# Side-chain substitutions in a minibinder against a cyanobacterial protein

The starting design is a 64-residue minibinder with three helices. Its first helix lies across helices and strands of the target, a putative restriction endonuclease domain-containing protein from Cyanophyceae. A loop and the other helices add further contacts.

Target sequence: MMMVGKLELMNPPTIEHFLIVDSLDTAFKAEIKRCSSPWLCFRESGVRTGRNKSRLTDLCVVTVEQARELLNASAVFQSPPLLIVEVVSPESVKRDYRHKRSEYAALEVPEYWIVDPLKAKVSVLLLEDGFYEETVFTGT

Starting binder: GDEEVEEILERYRQFLEILRKIAEAGREARRRRGFRSPFALAVAPPAENEEVEREVERFLRELA

In silico complex, binder last:
Amino acid sequence: MMMVGKLELMNPPTIEHFLIVDSLDTAFKAEIKRCSSPWLCFRESGVRTGRNKSRLTDLCVVTVEQARELLNASAVFQSPPLLIVEVVSPESVKRDYRHKRSEYAALEVPEYWIVDPLKAKVSVLLLEDGFYEETVFTGT
Amino acid sequence: GDEEVEEILERYRQFLEILRKIAEAGREARRRRGFRSPFALAVAPPAENEEVEREVERFLRELA
Repeated sequence: MMMVGKLELMNPPTIEHFLIVDSLDTAFKAEIKRCSSPWLCFRESGVRTGRNKSRLTDLCVVTVEQARELLNASAVFQSPPLLIVEVVSPESVKRDYRHKRSEYAALEVPEYWIVDPLKAKVSVLLLEDGFYEETVFTGT
Repeated sequence: GDEEVEEILERYRQFLEILRKIAEAGREARRRRGFRSPFALAVAPPAENEEVEREVERFLRELA
């Protein structure tokens, strides 16, 4: 009997999604270089969230030391990235972002951005005393 | 087609405006306590947003 893990395959990201991620990736890499920060910016890397659980991120910033630990392994970070960015797609389930927010706070991820192009909104969540302080930015 | 390009481009313009606001908040936090994001300053190079927008528009129209 085959044990089929229930994997609901997400649709591939849209071109718009990739353009948004590309913009942030370029901006963060330029800033890291300008400041000579000991950081790296990766797209589509994983973050360990539990014993047998990980989440794929759209973009993250980690320390060079965190990346060095994974040179011979899959890029699933075992300690909290400095920044996680996720871009909302039409197929995203709203409650999943509430769960992710709780998971990342428990992992002590210091900064989490939720980019929602359909609602013209970016939420910047900064970890303070175990909870995210949210600042919401809109295009209007 | 062209309608899809215009919708995507408008959302992208809104995204760039949002990045400008984030960077603004980051600059204000340097002068006083408040919004303190080390990544906020990275996201809105000043006068370059129009060039980025034109490049994205050109790219999208070539795909359409």

In helix 1, binder Phe15, Ile18 and Ile22 rest on largely nonpolar target surface, while binder Arg11 pairs with target Glu16. The loop contributes Phe35 and Phe39, helix 2 meets target Phe28, and helix 3 touches target Leu19.

None of these binders was made or tested, so all structures and binding effects are predictions. Each variant is compared with the baseline, the best design so far.

## p.Arg11Val

Q: Is p.Arg11Val in helix 1 a help, a hindrance or neither for binding?

A: A predicted hindrance. Arginine forms a salt bridge with target Glu16 and leans on Leu118, whereas the short, uncharged valine touches only target Pro117. Losing the charge pair is a likely cause, though binder Phe39 also shifts. Arg11 stays.

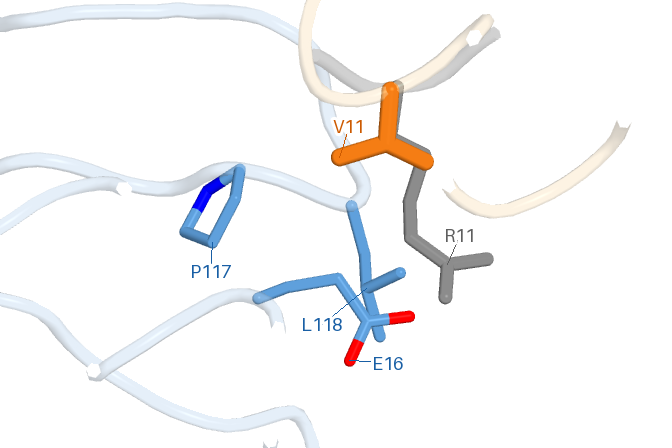
Close-up of p.Arg11Val, with the old side chain gray, the new one orange, and target Glu16, Pro117 and Leu118 blue. Each close-up shows one of several predicted models, with close polar atoms joined by dashes; the description keeps to bonds found in a majority of the models.

## p.Leu60Lys

Q: What consequence does p.Leu60Lys in helix 3 have for binding?

A: Predicted binding weakens. Leucine rests against target Leu19, but lysine finds no lasting partner, and binder Phe39 loses some of its contacts. A charged side chain probably suits this nonpolar spot poorly, and the baseline is unchanged.

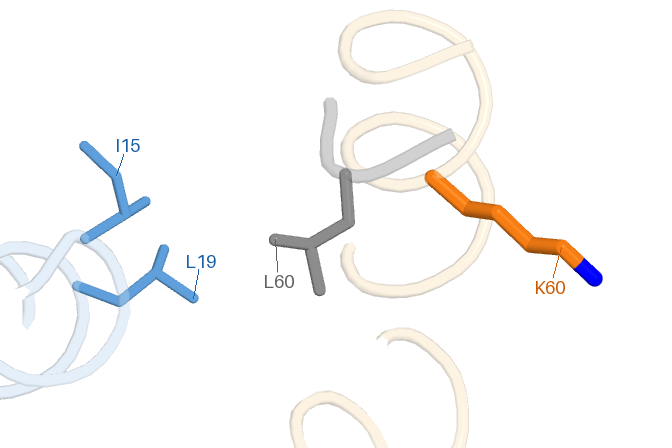
Binder p.Leu60Lys beside target Ile15 and Leu19.

## p.Leu60Phe

Q: In what direction, if any, does p.Leu60Phe move binding?

A: Downward, in the prediction. The ring keeps leucine's contact with target Leu19, but neighbouring binder Phe59 loses its own. Shape therefore seems to matter here as well as nonpolar character. Leu60 stays.

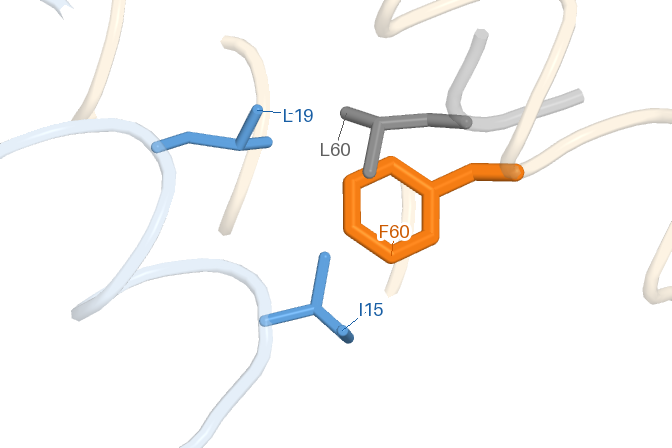
Binder p.Leu60Phe beside target Ile15 and Leu19.

## p.Ile8His

Q: Would the p.Ile8His variant bind better or worse than the baseline?

A: Worse, as modelled. In helix 1, histidine trades isoleucine's packing against target Glu16 for a hydrogen bond to it, while binder Leu60 loses touch with target Leu19. The new bond may not repay the lost packing, so Ile8 remains.

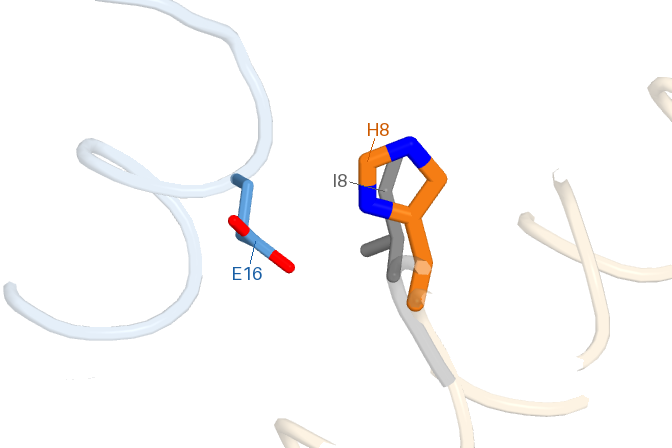
Binder p.Ile8His with target Glu16.

## p.Phe15Gly

Q: Does p.Phe15Gly in helix 1 enhance binding?

A: No, it greatly reduces predicted binding. Phenylalanine sits against target Ile20, Leu24 and Val115, and with glycine the binder cannot be placed reliably. Removing the ring probably empties a hydrophobic site, and glycine may also loosen the helix. Phe15 stays.

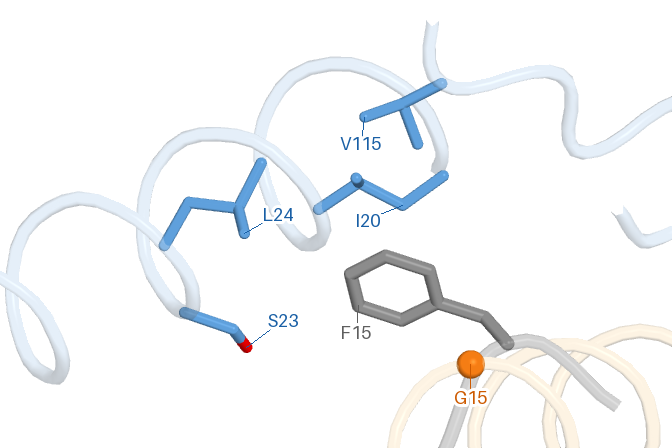
Binder p.Phe15Gly with target Ile20, Ser23, Leu24 and Val115.

## p.Lys21Phe

Q: Is binding lower or higher after p.Lys21Phe in helix 1?

A: It is predicted to be lower. Lysine hydrogen-bonds to the backbone of target Thr138 and Thr140. Phenylalanine only grazes the target from Phe137 to Thr140, and its ring cannot donate such bonds, which plausibly explains the drop. Lys21 is retained.

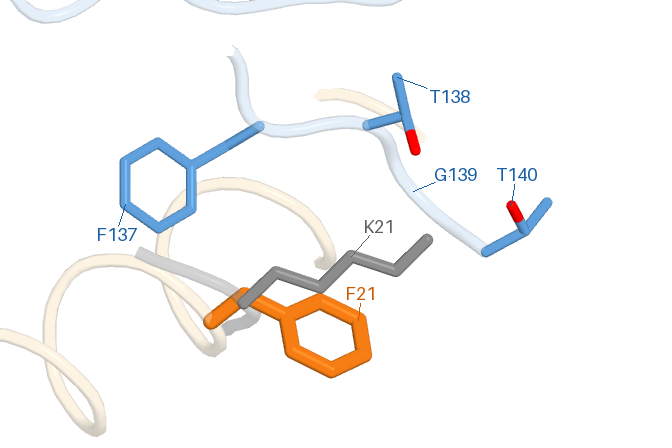
Binder p.Lys21Phe near target Phe137, Thr138, Gly139 and Thr140.

## p.Phe15Leu

Q: What is the verdict on p.Phe15Leu: help, hindrance or neither?

A: A hindrance to computed binding. Leucine still reaches target Ile20 but misses Leu24 and Val115, and binder Phe39 changes partners. Though hydrophobic and comfortable in a helix, leucine seems too small to replace the ring. The baseline stands.

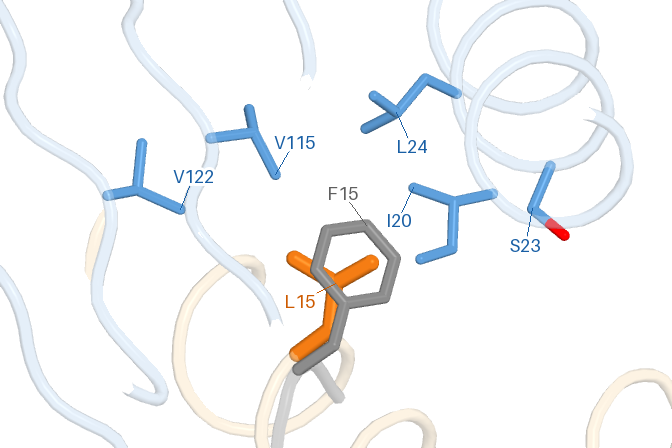
Binder p.Phe15Leu with target Ile20, Ser23, Leu24, Val115 and Val122.

## p.Arg11Tyr

Q: What does p.Arg11Tyr do to binding?

A: Binding is expected to weaken. Tyrosine lies against target Ile20, Pro117 and Ala120, giving up Leu118 and the salt bridge to Glu16. Both a small and a large neutral replacement fall short, suggesting that the charge matters. Arg11 stays.

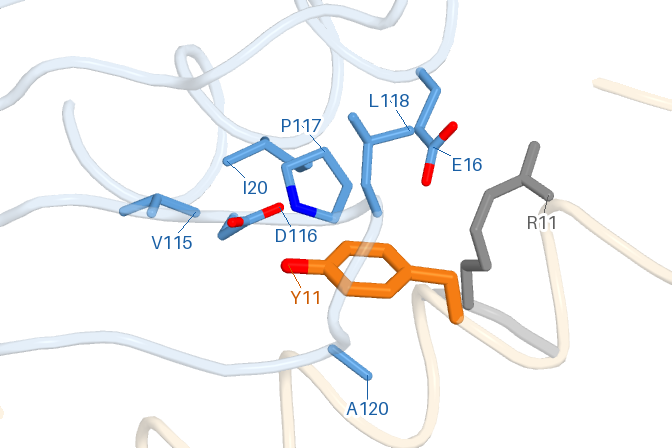
Binder p.Arg11Tyr among target residues including Glu16, Ile20, Pro117, Leu118 and Ala120.

## p.Phe15Ser

Q: Which way, if any, does p.Phe15Ser move binding?

A: Sharply downward, as predicted from the model. Of the ring's target partners, Ile20, Leu24 and Val115, serine keeps only Ile20. Leucine keeps the same partner at less cost, so nonpolar bulk appears to be what this site needs. Phe15 remains.

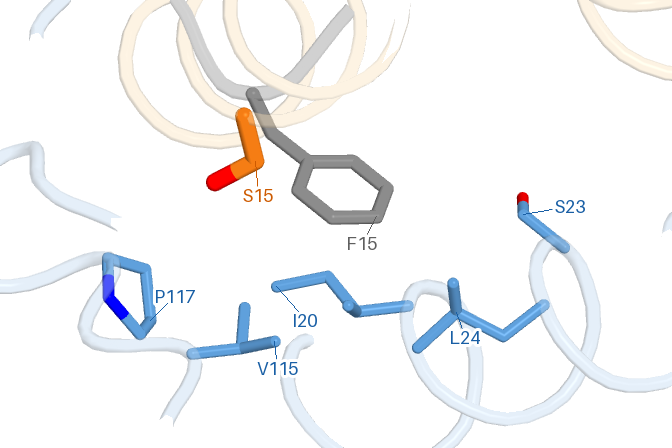
Binder p.Phe15Ser with target Ile20, Ser23, Leu24, Val115 and Pro117.

## p.Pro38Lys

Q: Would the p.Pro38Lys variant bind better or worse than the baseline?

A: Better; predicted binding improves. This loop proline only brushes target Glu111, whereas lysine forms a backbone hydrogen bond to it. Proline lacks an amide hydrogen, so the gain may owe more to the backbone than to lysine's charge. Binder Gln14 also gains a hydrogen bond to the backbone of target Thr140. This variant becomes the baseline.

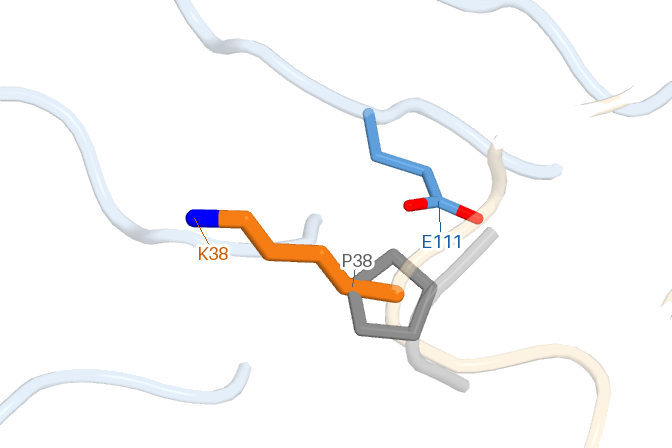
Binder p.Pro38Lys beside target Glu111.

## p.Glu53Leu

Q: Does p.Glu53Leu in helix 3 enhance binding?

A: Yes, in the prediction. Neither side chain holds a stable contact with the target, so direct contacts do not explain the gain. Binder Tyr12 newly meets target Ile20, which may reflect an indirect effect. Leu53 joins Lys38 in the baseline.

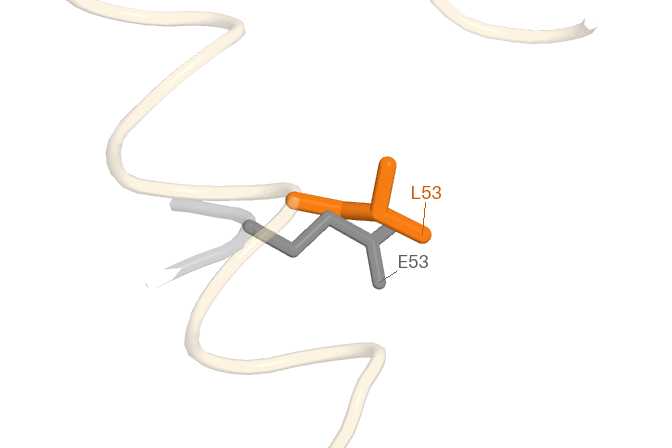
Binder p.Glu53Leu, with no target residue near enough to draw.

## p.Phe39Tyr

Q: Is binding lower or higher after p.Phe39Tyr in the loop?

A: Far lower, as computed. Phenylalanine nestles among target Phe28, Trp39, Val61, Leu82, Leu83 and Glu111, while tyrosine touches only target Pro110. Binder Phe35 also loses much of its packing, and binder Arg30 comes near the like-charged target Arg34. The mostly nonpolar pocket probably cannot accommodate the added hydroxyl. Phe39 stays.

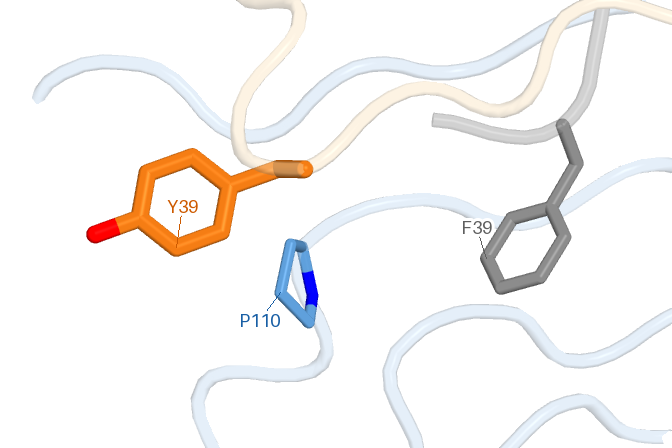
Binder p.Phe39Tyr with target Pro110, the old binder overlaid on the new pose.

## p.Ile22Val

Q: Is p.Ile22Val in helix 1 a help, a hindrance or neither?

A: Neither, really; predicted binding is about the same. Valine, one carbon smaller, keeps target Trp113 and Phe137 but loses Val122. The aromatic contacts may be enough to hold this position. The baseline keeps Ile22.

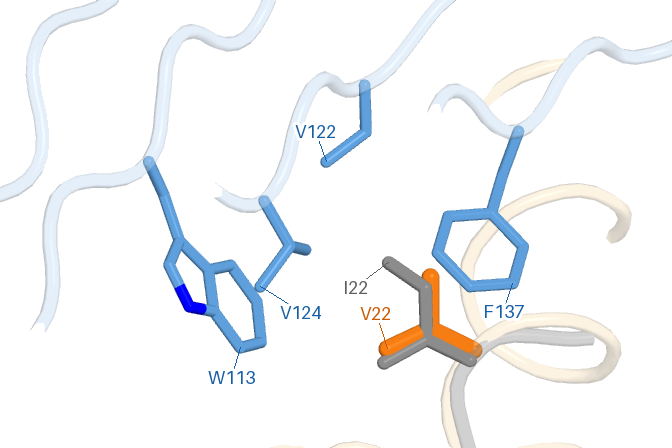
Binder p.Ile22Val with target Trp113, Val122, Val124 and Phe137.

## p.Pro46Phe

Q: What consequence does p.Pro46Phe in helix 2 have for binding?

A: Modelled binding becomes stronger. Proline has no consistent target partner, whereas phenylalanine covers Ser23, Thr26 and Ala27 on a target helix. Binder Tyr12 and Phe15 also settle against target Ser23, though binder Lys21 loses a hydrogen bond to the target backbone. The newly buried surface probably outweighs that loss, and Phe46 is carried forward.

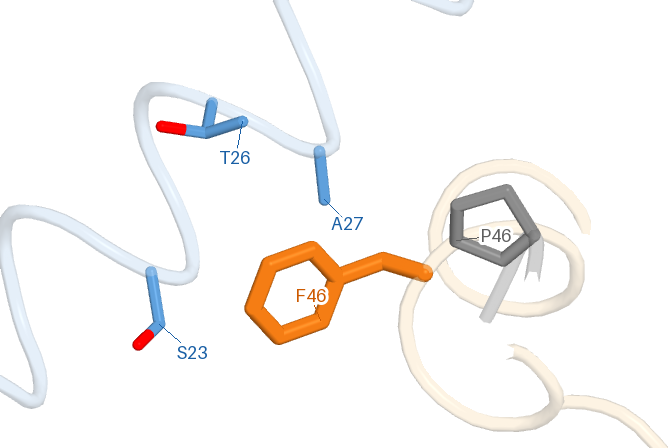
Binder p.Pro46Phe with target Ser23, Thr26 and Ala27, the old binder overlaid on the new pose.

## p.Pro45Ile

Q: In what direction, if any, does p.Pro45Ile in helix 2 move binding?

A: Predicted binding essentially stays put. Proline skims target Glu31, while isoleucine rests against target Arg34, and binder Phe15 loses its contact with target Ser23. These changes may offset each other. Pro45 remains.

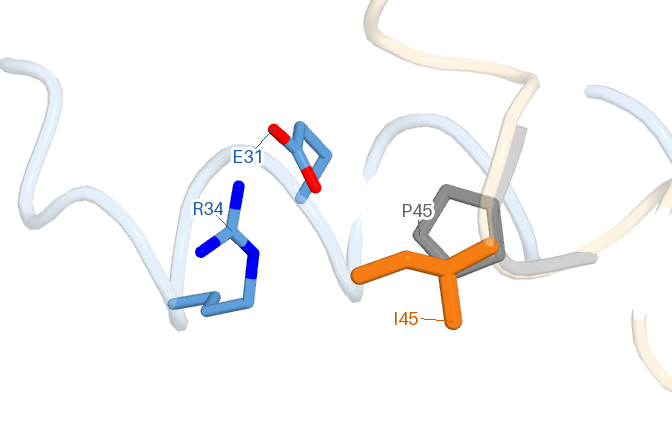
Binder p.Pro45Ile near target Glu31 and Arg34.

## p.Gln14Phe

Q: Would the p.Gln14Phe variant bind better or worse than the baseline?

A: Neither; it is expected to bind about the same. In helix 1, phenylalanine keeps glutamine's contacts with target Ala120 and Gly139 but loses the hydrogen bond to the Thr140 backbone. That bond may be worth little, or the ring may compensate. Gln14 stays.

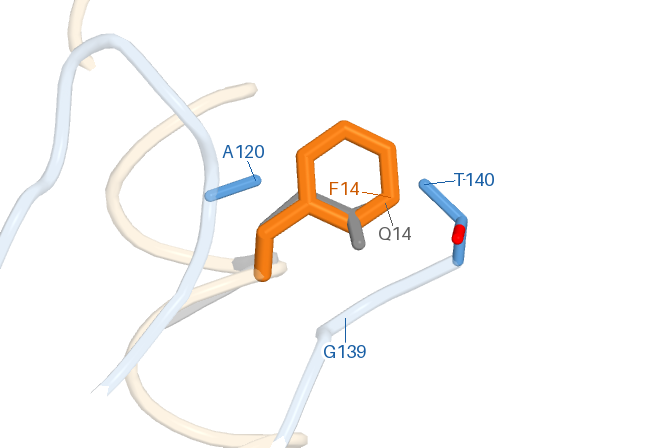
Binder p.Gln14Phe with target Ala120, Gly139 and Thr140.

## The final design: p.Pro38Lys, p.Glu53Leu and p.Pro46Phe

The best design carries these three substitutions. It is predicted to bind far better than the starting design, and its interface is modelled with confidence.

Final binder: GDEEVEEILERYRQFLEILRKIAEAGREARRRRGFRSKFALAVAPFAENEEVLREVERFLRELA

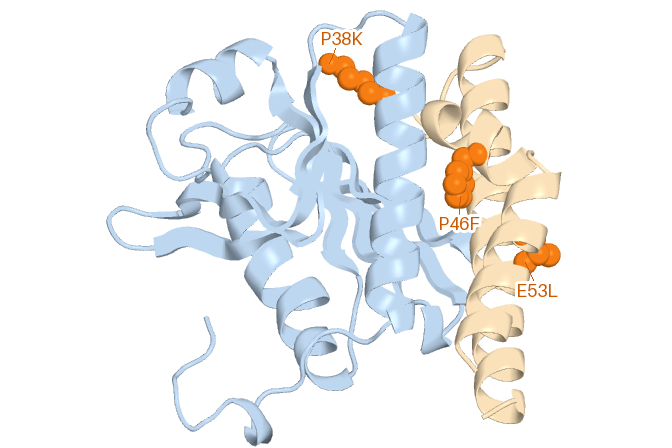
The whole final complex, with the target pale blue, the binder pale orange and the substituted side chains as orange spheres.

## What this target wants from a binder

The predictions favor phenylalanine at two hydrophobic anchors: binder position 15, against target Ile20, Leu24 and Val115, and position 39, in the pocket around target Phe28 and Trp39. Binder Ile18, Ile22 and Phe35 cover the target strands. Of these, only position 22 is varied, and it tolerates valine.

Around this core, they favor binder Arg11 paired with target Glu16, binder Lys21 bonded to the target backbone, and aliphatic side chains at positions 8 and 60. Predicted gains come from Lys38 with its backbone bond to target Glu111, a ring at position 46 and, for unclear reasons, leucine at 53. Positions 14 and 45 each tolerate the one substitution tried.

The predictions argue most strongly against a tiny or polar residue at binder position 15 and a hydroxyl on the ring at 39. They also disfavor charge or a ring at 60, histidine at 8, and trading the polar bonds at 11 and 21 for nonpolar contact.